Biochemist: The target is an exonuclease domain-containing protein from Mycobacteriaceae, or possibly one domain of it: MSAVVFLDTETDSEGCGKQAWEIAMIRRDSHGGQREITIFVDIDDLNIETANPRSLHISGFYTRHPHFGAALHPGQYHVREAVAAQLVHEWTAEAAVYGIHIGFDTDCLERMLEDHGLRPAWFYEPQDVVDLANSFLLRQGHMPAHDVEQASAQCGVPVPGADRHTALGDARWAQRWFDQVCLPVGPVT

The starting design is a 63-residue minibinder: MSALQKKLAKHELIIAENKAWMDEVMDSDDDSAETQEEEKELKGIYINLNYVKIRLQEMIAAQ

Where do they meet?

Structural biologist: The site combines target helices and loops, with acidic Asp42, Asp44 and Glu49, nonpolar Ile43, Ile48 and Pro53, basic Arg54, and the rings of His57, Tyr62, His67 and Phe68. The binder covers it with two helices, using one face from Lys7 to Glu24 on the first and from Glu41 to Val52 on the second. All structures and binding effects here are computed predictions, not laboratory measurements.

Biochemist: Does E17R strengthen binding to the target?

Structural biologist: Yes, it is predicted to strengthen binding. Glu17, in the binder's first helix, rests against target Pro53. Arginine instead lies along target Ile48 and Glu49 and hydrogen-bonds to their backbone and that of Ala51. Removing a negative charge near Glu49 may also help. This mutant becomes the reference, the design on which further substitutions are made and judged.

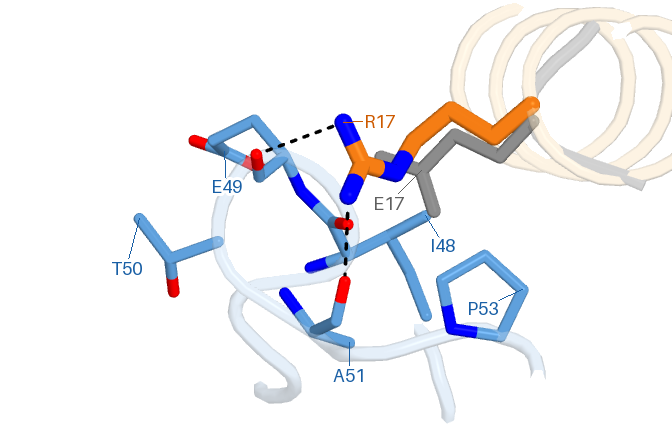
E17R beside target Ile48, Glu49, Ala51 and Pro53, with the old side chain gray, the new one orange and target residues blue. Each close-up shows one of several predicted models, with close polar atoms joined by dashes; only those that persist from model to model count as bonds in the text.

Biochemist: Can you tell me whether K10R damages the interface?

Structural biologist: No, predicted binding likely holds. Lys10, in the first helix, hydrogen-bonds to the target backbone at Ile43 and Leu46. Arginine keeps the Leu46 bond and trades the contacts with target Ile43 and Asp44 for a salt bridge to Glu49. Either long, positive side chain seems to suit, and the reference keeps lysine.

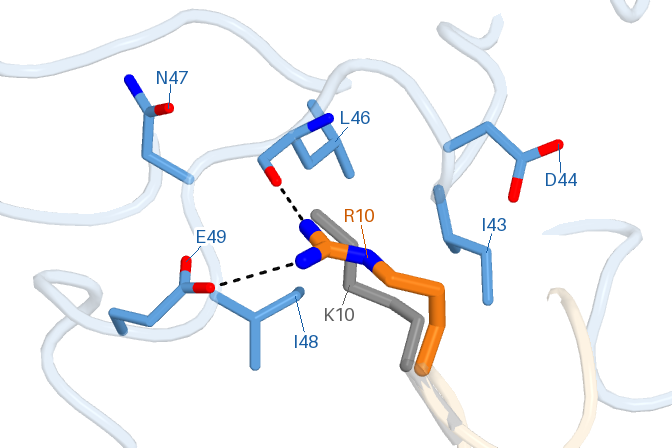
K10R with target Ile43, Asp44, Leu46, Ile48 and Glu49.

Biochemist: Judge the R17V mutant: does binding drop?

Structural biologist: No, it holds steady in the model. Valine gives up arginine's hydrogen bonds but fits against target Ile48 and Pro53, while binder Ile14 gains contact with target Ile43. Those bonds therefore look replaceable, and the earlier gain may owe much to removing glutamate. Arg17 stays.

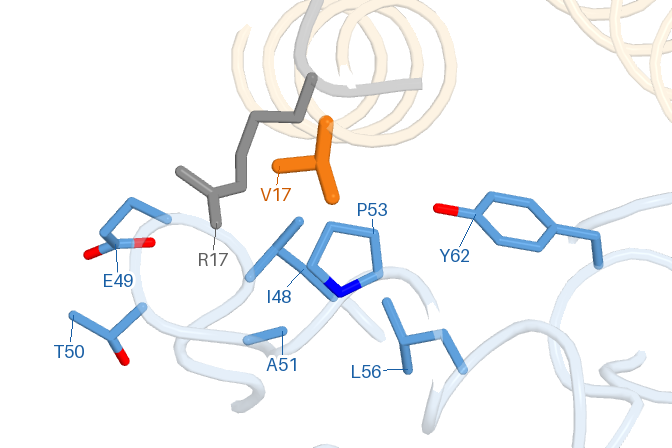
R17V with target Ile48, Glu49, Pro53 and Tyr62.

Biochemist: Does N48F make the binder hold more tightly?

Structural biologist: No, predicted binding stays about the same. Asn48, in the binder's second helix, hydrogen-bonds to the backbone of target Phe68, whereas phenylalanine leans against that residue. Exchanging a polar contact for a nonpolar one appears to be an even trade, so Asn48 remains.

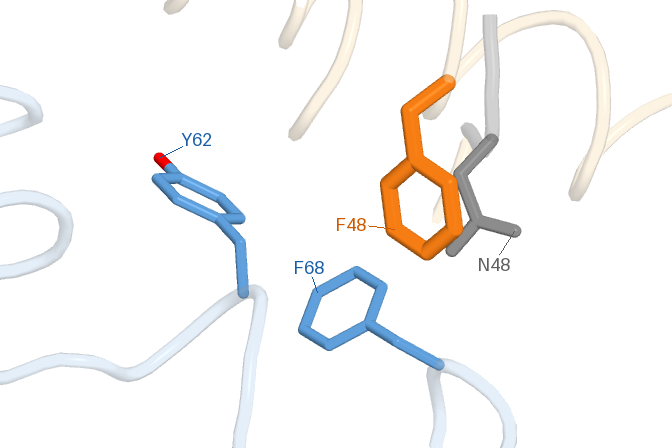
N48F with target Tyr62 and Phe68.

Biochemist: Would R17P damage the interface?

Structural biologist: Yes, binding likely suffers, according to the prediction. Proline loses arginine's hydrogen bonds and only grazes target Pro53, and binder His11 and Leu13 lose contact with target Phe68 and Glu49, respectively. Since valine manages without those bonds, the likelier cause is proline itself, which lacks a backbone amide hydrogen and tends to distort helices. The reference is unchanged.

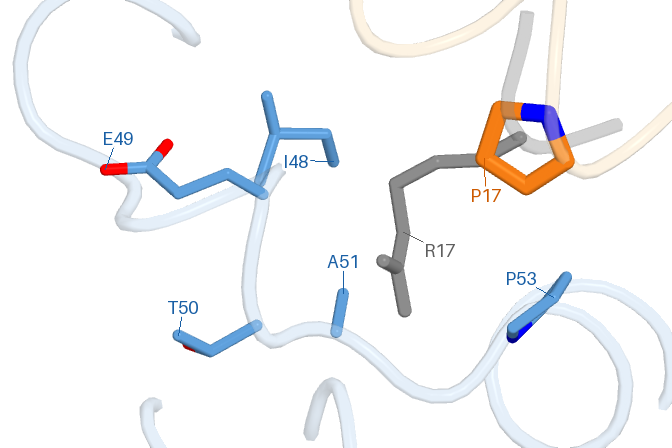
R17P with target Ile48, Glu49, Ala51 and Pro53.

Biochemist: Judge E38L: does binding to the target drop?

Structural biologist: No, predicted binding climbs. Glu38, in the second helix, forms a salt bridge with target Arg54. Leucine instead settles against target His57, and binder Ile14 picks up target Ile43. An exposed salt bridge competes with water, so covering a ring with a nonpolar side chain may be worth more. The reference is now E17R+E38L.

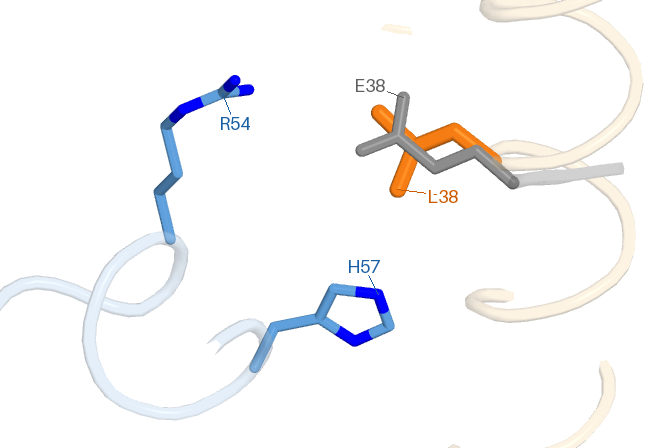
E38L with target Arg54 and His57.

Biochemist: Does V52Y strengthen binding?

Structural biologist: No, binding is expected to get weaker. Val52, in the second helix, sits against target Phe68. Tyrosine keeps that contact, reaches target His67 and hydrogen-bonds to its backbone. These added contacts don't explain the loss, though the large ring may be awkward to accommodate. Valine stays.

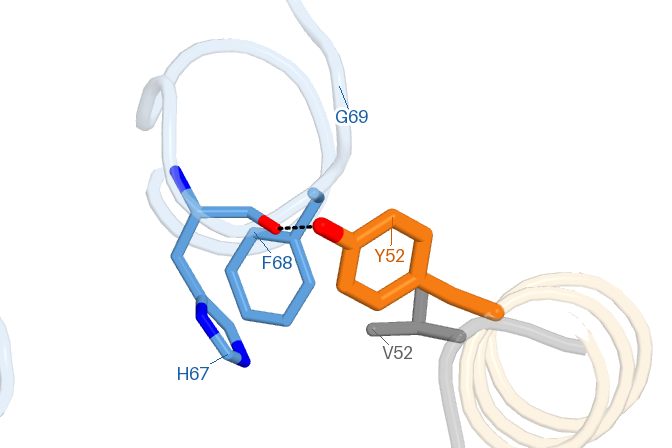
V52Y with target His67, Phe68 and Gly69.

Biochemist: Can you tell me whether K7L harms the interface?

Structural biologist: Yes, predicted binding likely suffers, and badly. Lys7, in the first helix, forms salt bridges with target Asp42 and Asp44 while lying along Ile43 and His67. Leucine retains only the His67 contact, and binder Arg17 loses its hydrogen bond to target Ile48. Leaving the aspartates without their positive partner is probably the main cost, and Lys7 is kept.

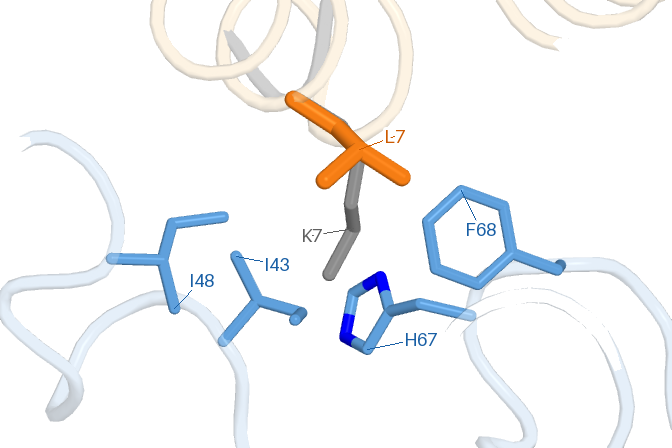
K7L with target Ile43, Ile48, His67 and Phe68, the old binder overlaid on the new pose.

Biochemist: Consider the V52T mutant: does binding fall?

Structural biologist: No, computed binding holds steady. Threonine only brushes target His67 and Phe68, loosening valine's contact with the latter. It is about valine's size, so, taken with tyrosine, it suggests that compactness matters more here than close contact. The reference retains Val52.

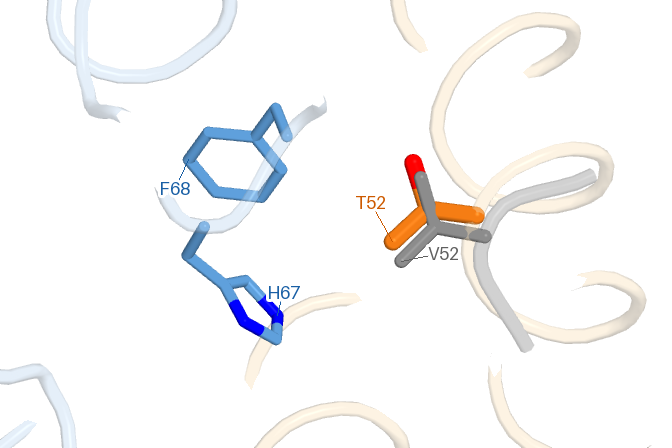
V52T with target His67 and Phe68.

Biochemist: Does N48Y improve binding?

Structural biologist: No, it stays about the same in the prediction. In the current reference, binder Asn48 just skims target Tyr62 and Phe68. Tyrosine rests on Phe68 and hydrogen-bonds to its backbone, but binder Lys7 and Lys10 shed some contacts. Neither aromatic replacement offers a net gain, so asparagine stays.

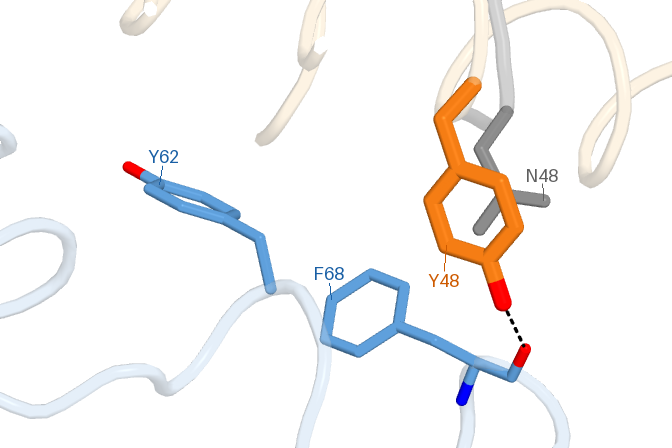
N48Y with target Tyr62 and Phe68.

Biochemist: Would you say K10Y damages the interface?

Structural biologist: Yes, modelled binding likely suffers greatly. Like lysine, tyrosine touches target Ile43 and Ile48 and hydrogen-bonds to the Leu46 backbone, even adding a bond to Ile43. However, it loses target Asp44, and binder Lys7, Leu13 and Ile14 also lose contacts. Because arginine is tolerated, I infer that this acidic region favors a positive charge. Lys10 remains.

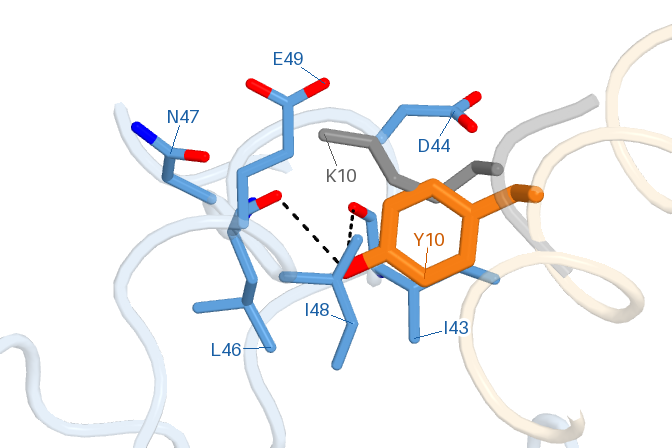
K10Y with target Ile43, Asp44, Leu46 and Ile48.

Biochemist: Judge the H11F mutant: does binding drop?

Structural biologist: Yes, predicted binding drops steeply. His11, in the first helix, nestles against target His67 and Phe68 and hydrogen-bonds to His67. Phenylalanine's ring cannot make that bond, which may be the reason, but the model cannot place this mutant reliably, so its contacts are unknown. The reference keeps His11.

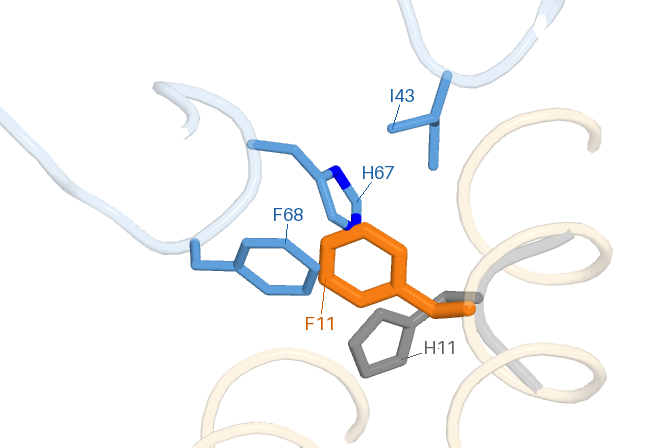
H11F with target Ile43, His67 and Phe68, the mutant overlaid on the earlier design's pose.

Biochemist: Does R55K strengthen the interaction?

Structural biologist: No, binding is predicted to stay about the same. Neither arginine nor lysine makes a lasting target contact from this second-helix position, and the charge is preserved, so the target probably sees little difference. Arg55 stays.

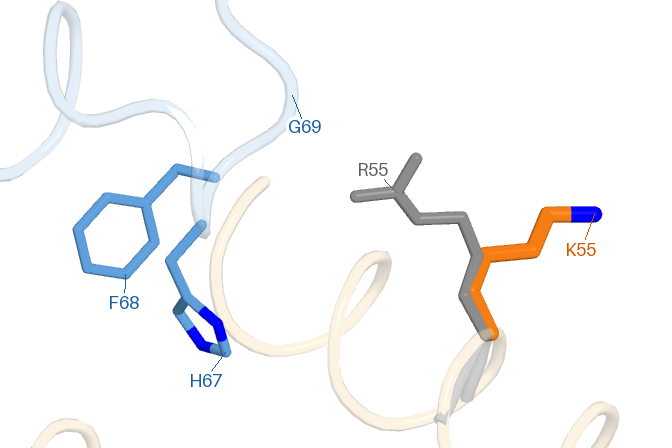
R55K with target His67, Phe68 and Gly69.

Biochemist: Can you tell me whether I45L hurts the interface?

Structural biologist: No, binding likely holds, going by the model. Both isomers meet target Tyr62 from the second helix. Binder Ile14 loses its own contact with that ring, and binder Val52 parts from target Phe68, without evident cost. Either aliphatic shape seems adequate, and Ile45 is retained.

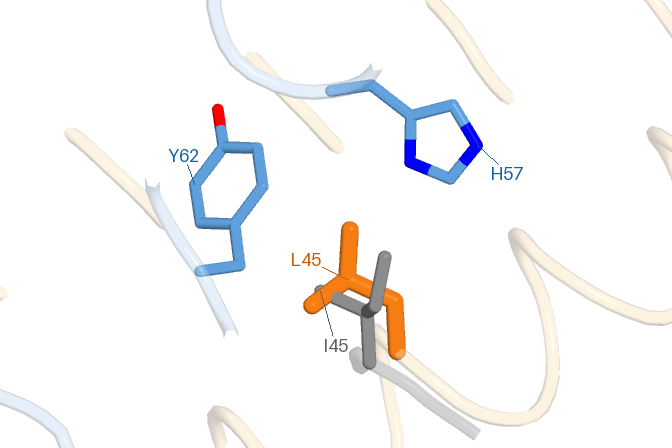
I45L with target His57 and Tyr62.

Biochemist: Take K6Y: does binding decline?

Structural biologist: No, it is expected to hold steady. Lys6, in the first helix, sits near target Arg80, another positive charge. Tyrosine removes that pairing and touches target Asp44. Both changes sound helpful, so the contacts don't explain the lack of gain. Lys6 stays.

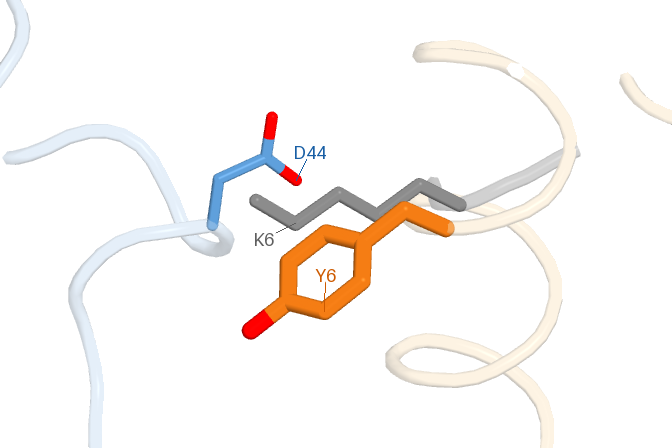
K6Y with target Asp44.

Biochemist: Does K7V strengthen binding?

Structural biologist: No, predicted binding gets far weaker. Short, uncharged valine loses the salt bridges to target Asp42 and Asp44 and scarcely reaches Asp44 or His67. As with leucine, a nonpolar side chain seems unable to replace lysine's reach and charge. The reference is unchanged.

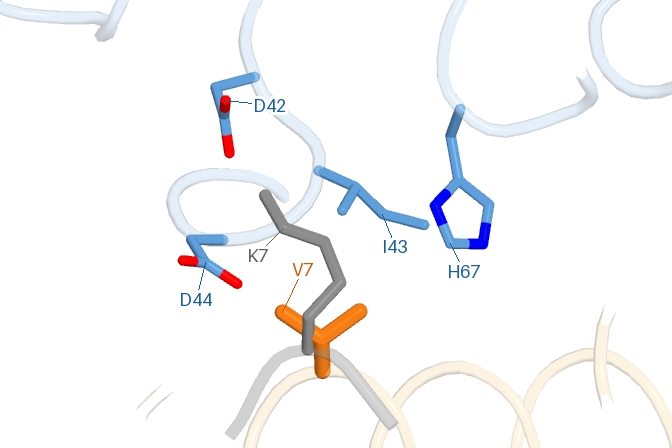
K7V with target Asp42, Ile43, Asp44 and His67.

Biochemist: Would N18F damage the interface?

Structural biologist: No, the prediction is that it likely benefits binding. Asn18, in the first helix, hardly reaches target Tyr62, whereas phenylalanine lies against it, plausibly filling space beside the ring. In the second helix, binder Leu42 now meets target His57, and binder Asn48 hydrogen-bonds to the backbone of target Phe68. This substitution joins the reference.

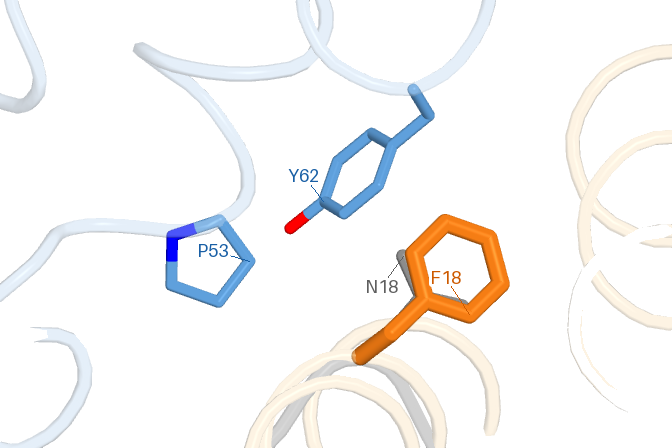
N18F with target Pro53 and Tyr62.

Biochemist: Which design ranks best overall?

Structural biologist: E17R+E38L+N18F, which is predicted to bind far better than the start and has a confidently modelled interface: MSALQKKLAKHELIIARFKAWMDEVMDSDDDSAETQELEKELKGIYINLNYVKIRLQEMIAAQ

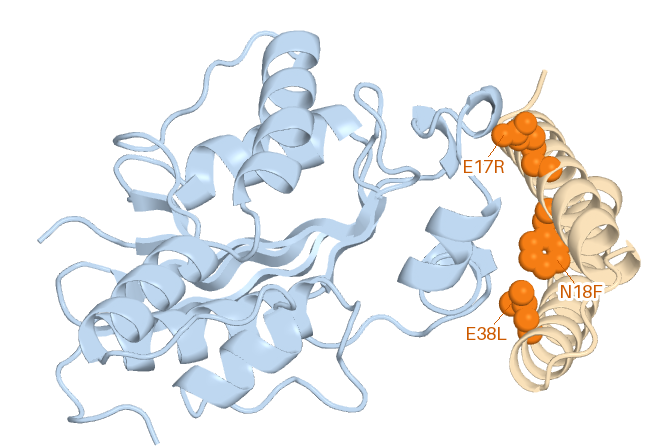
The whole final complex, with the target pale blue, the binder pale orange and the side chains of E17R+E38L+N18F as orange spheres.

Biochemist: So what does this target want from a binder?

Structural biologist: The predictions favor long, positive side chains facing the target's acidic stretch: lysine at binder position 7, and lysine or arginine at 10. They favor histidine at 11, hydrogen-bonded to target His67. At binder position 17, arginine beats glutamate, and valine does about as well as arginine.

They also favor nonpolar cover for the target's rings, with binder Phe18 against target Tyr62, isoleucine or leucine at 45 against the same ring, and binder Leu38 against target His57. Binder Leu13, Ile14, Trp21, Glu41, Leu42 and Leu49 complete the modelled interface, though no substitution tests them. Binder positions 6, 48 and 55 tolerate the replacements tried.

What the predictions disfavor in the binder is a nonpolar residue at 7, tyrosine at 10, phenylalanine at 11, proline within the helix at 17, and bulky tyrosine at 52, where a compact side chain is enough.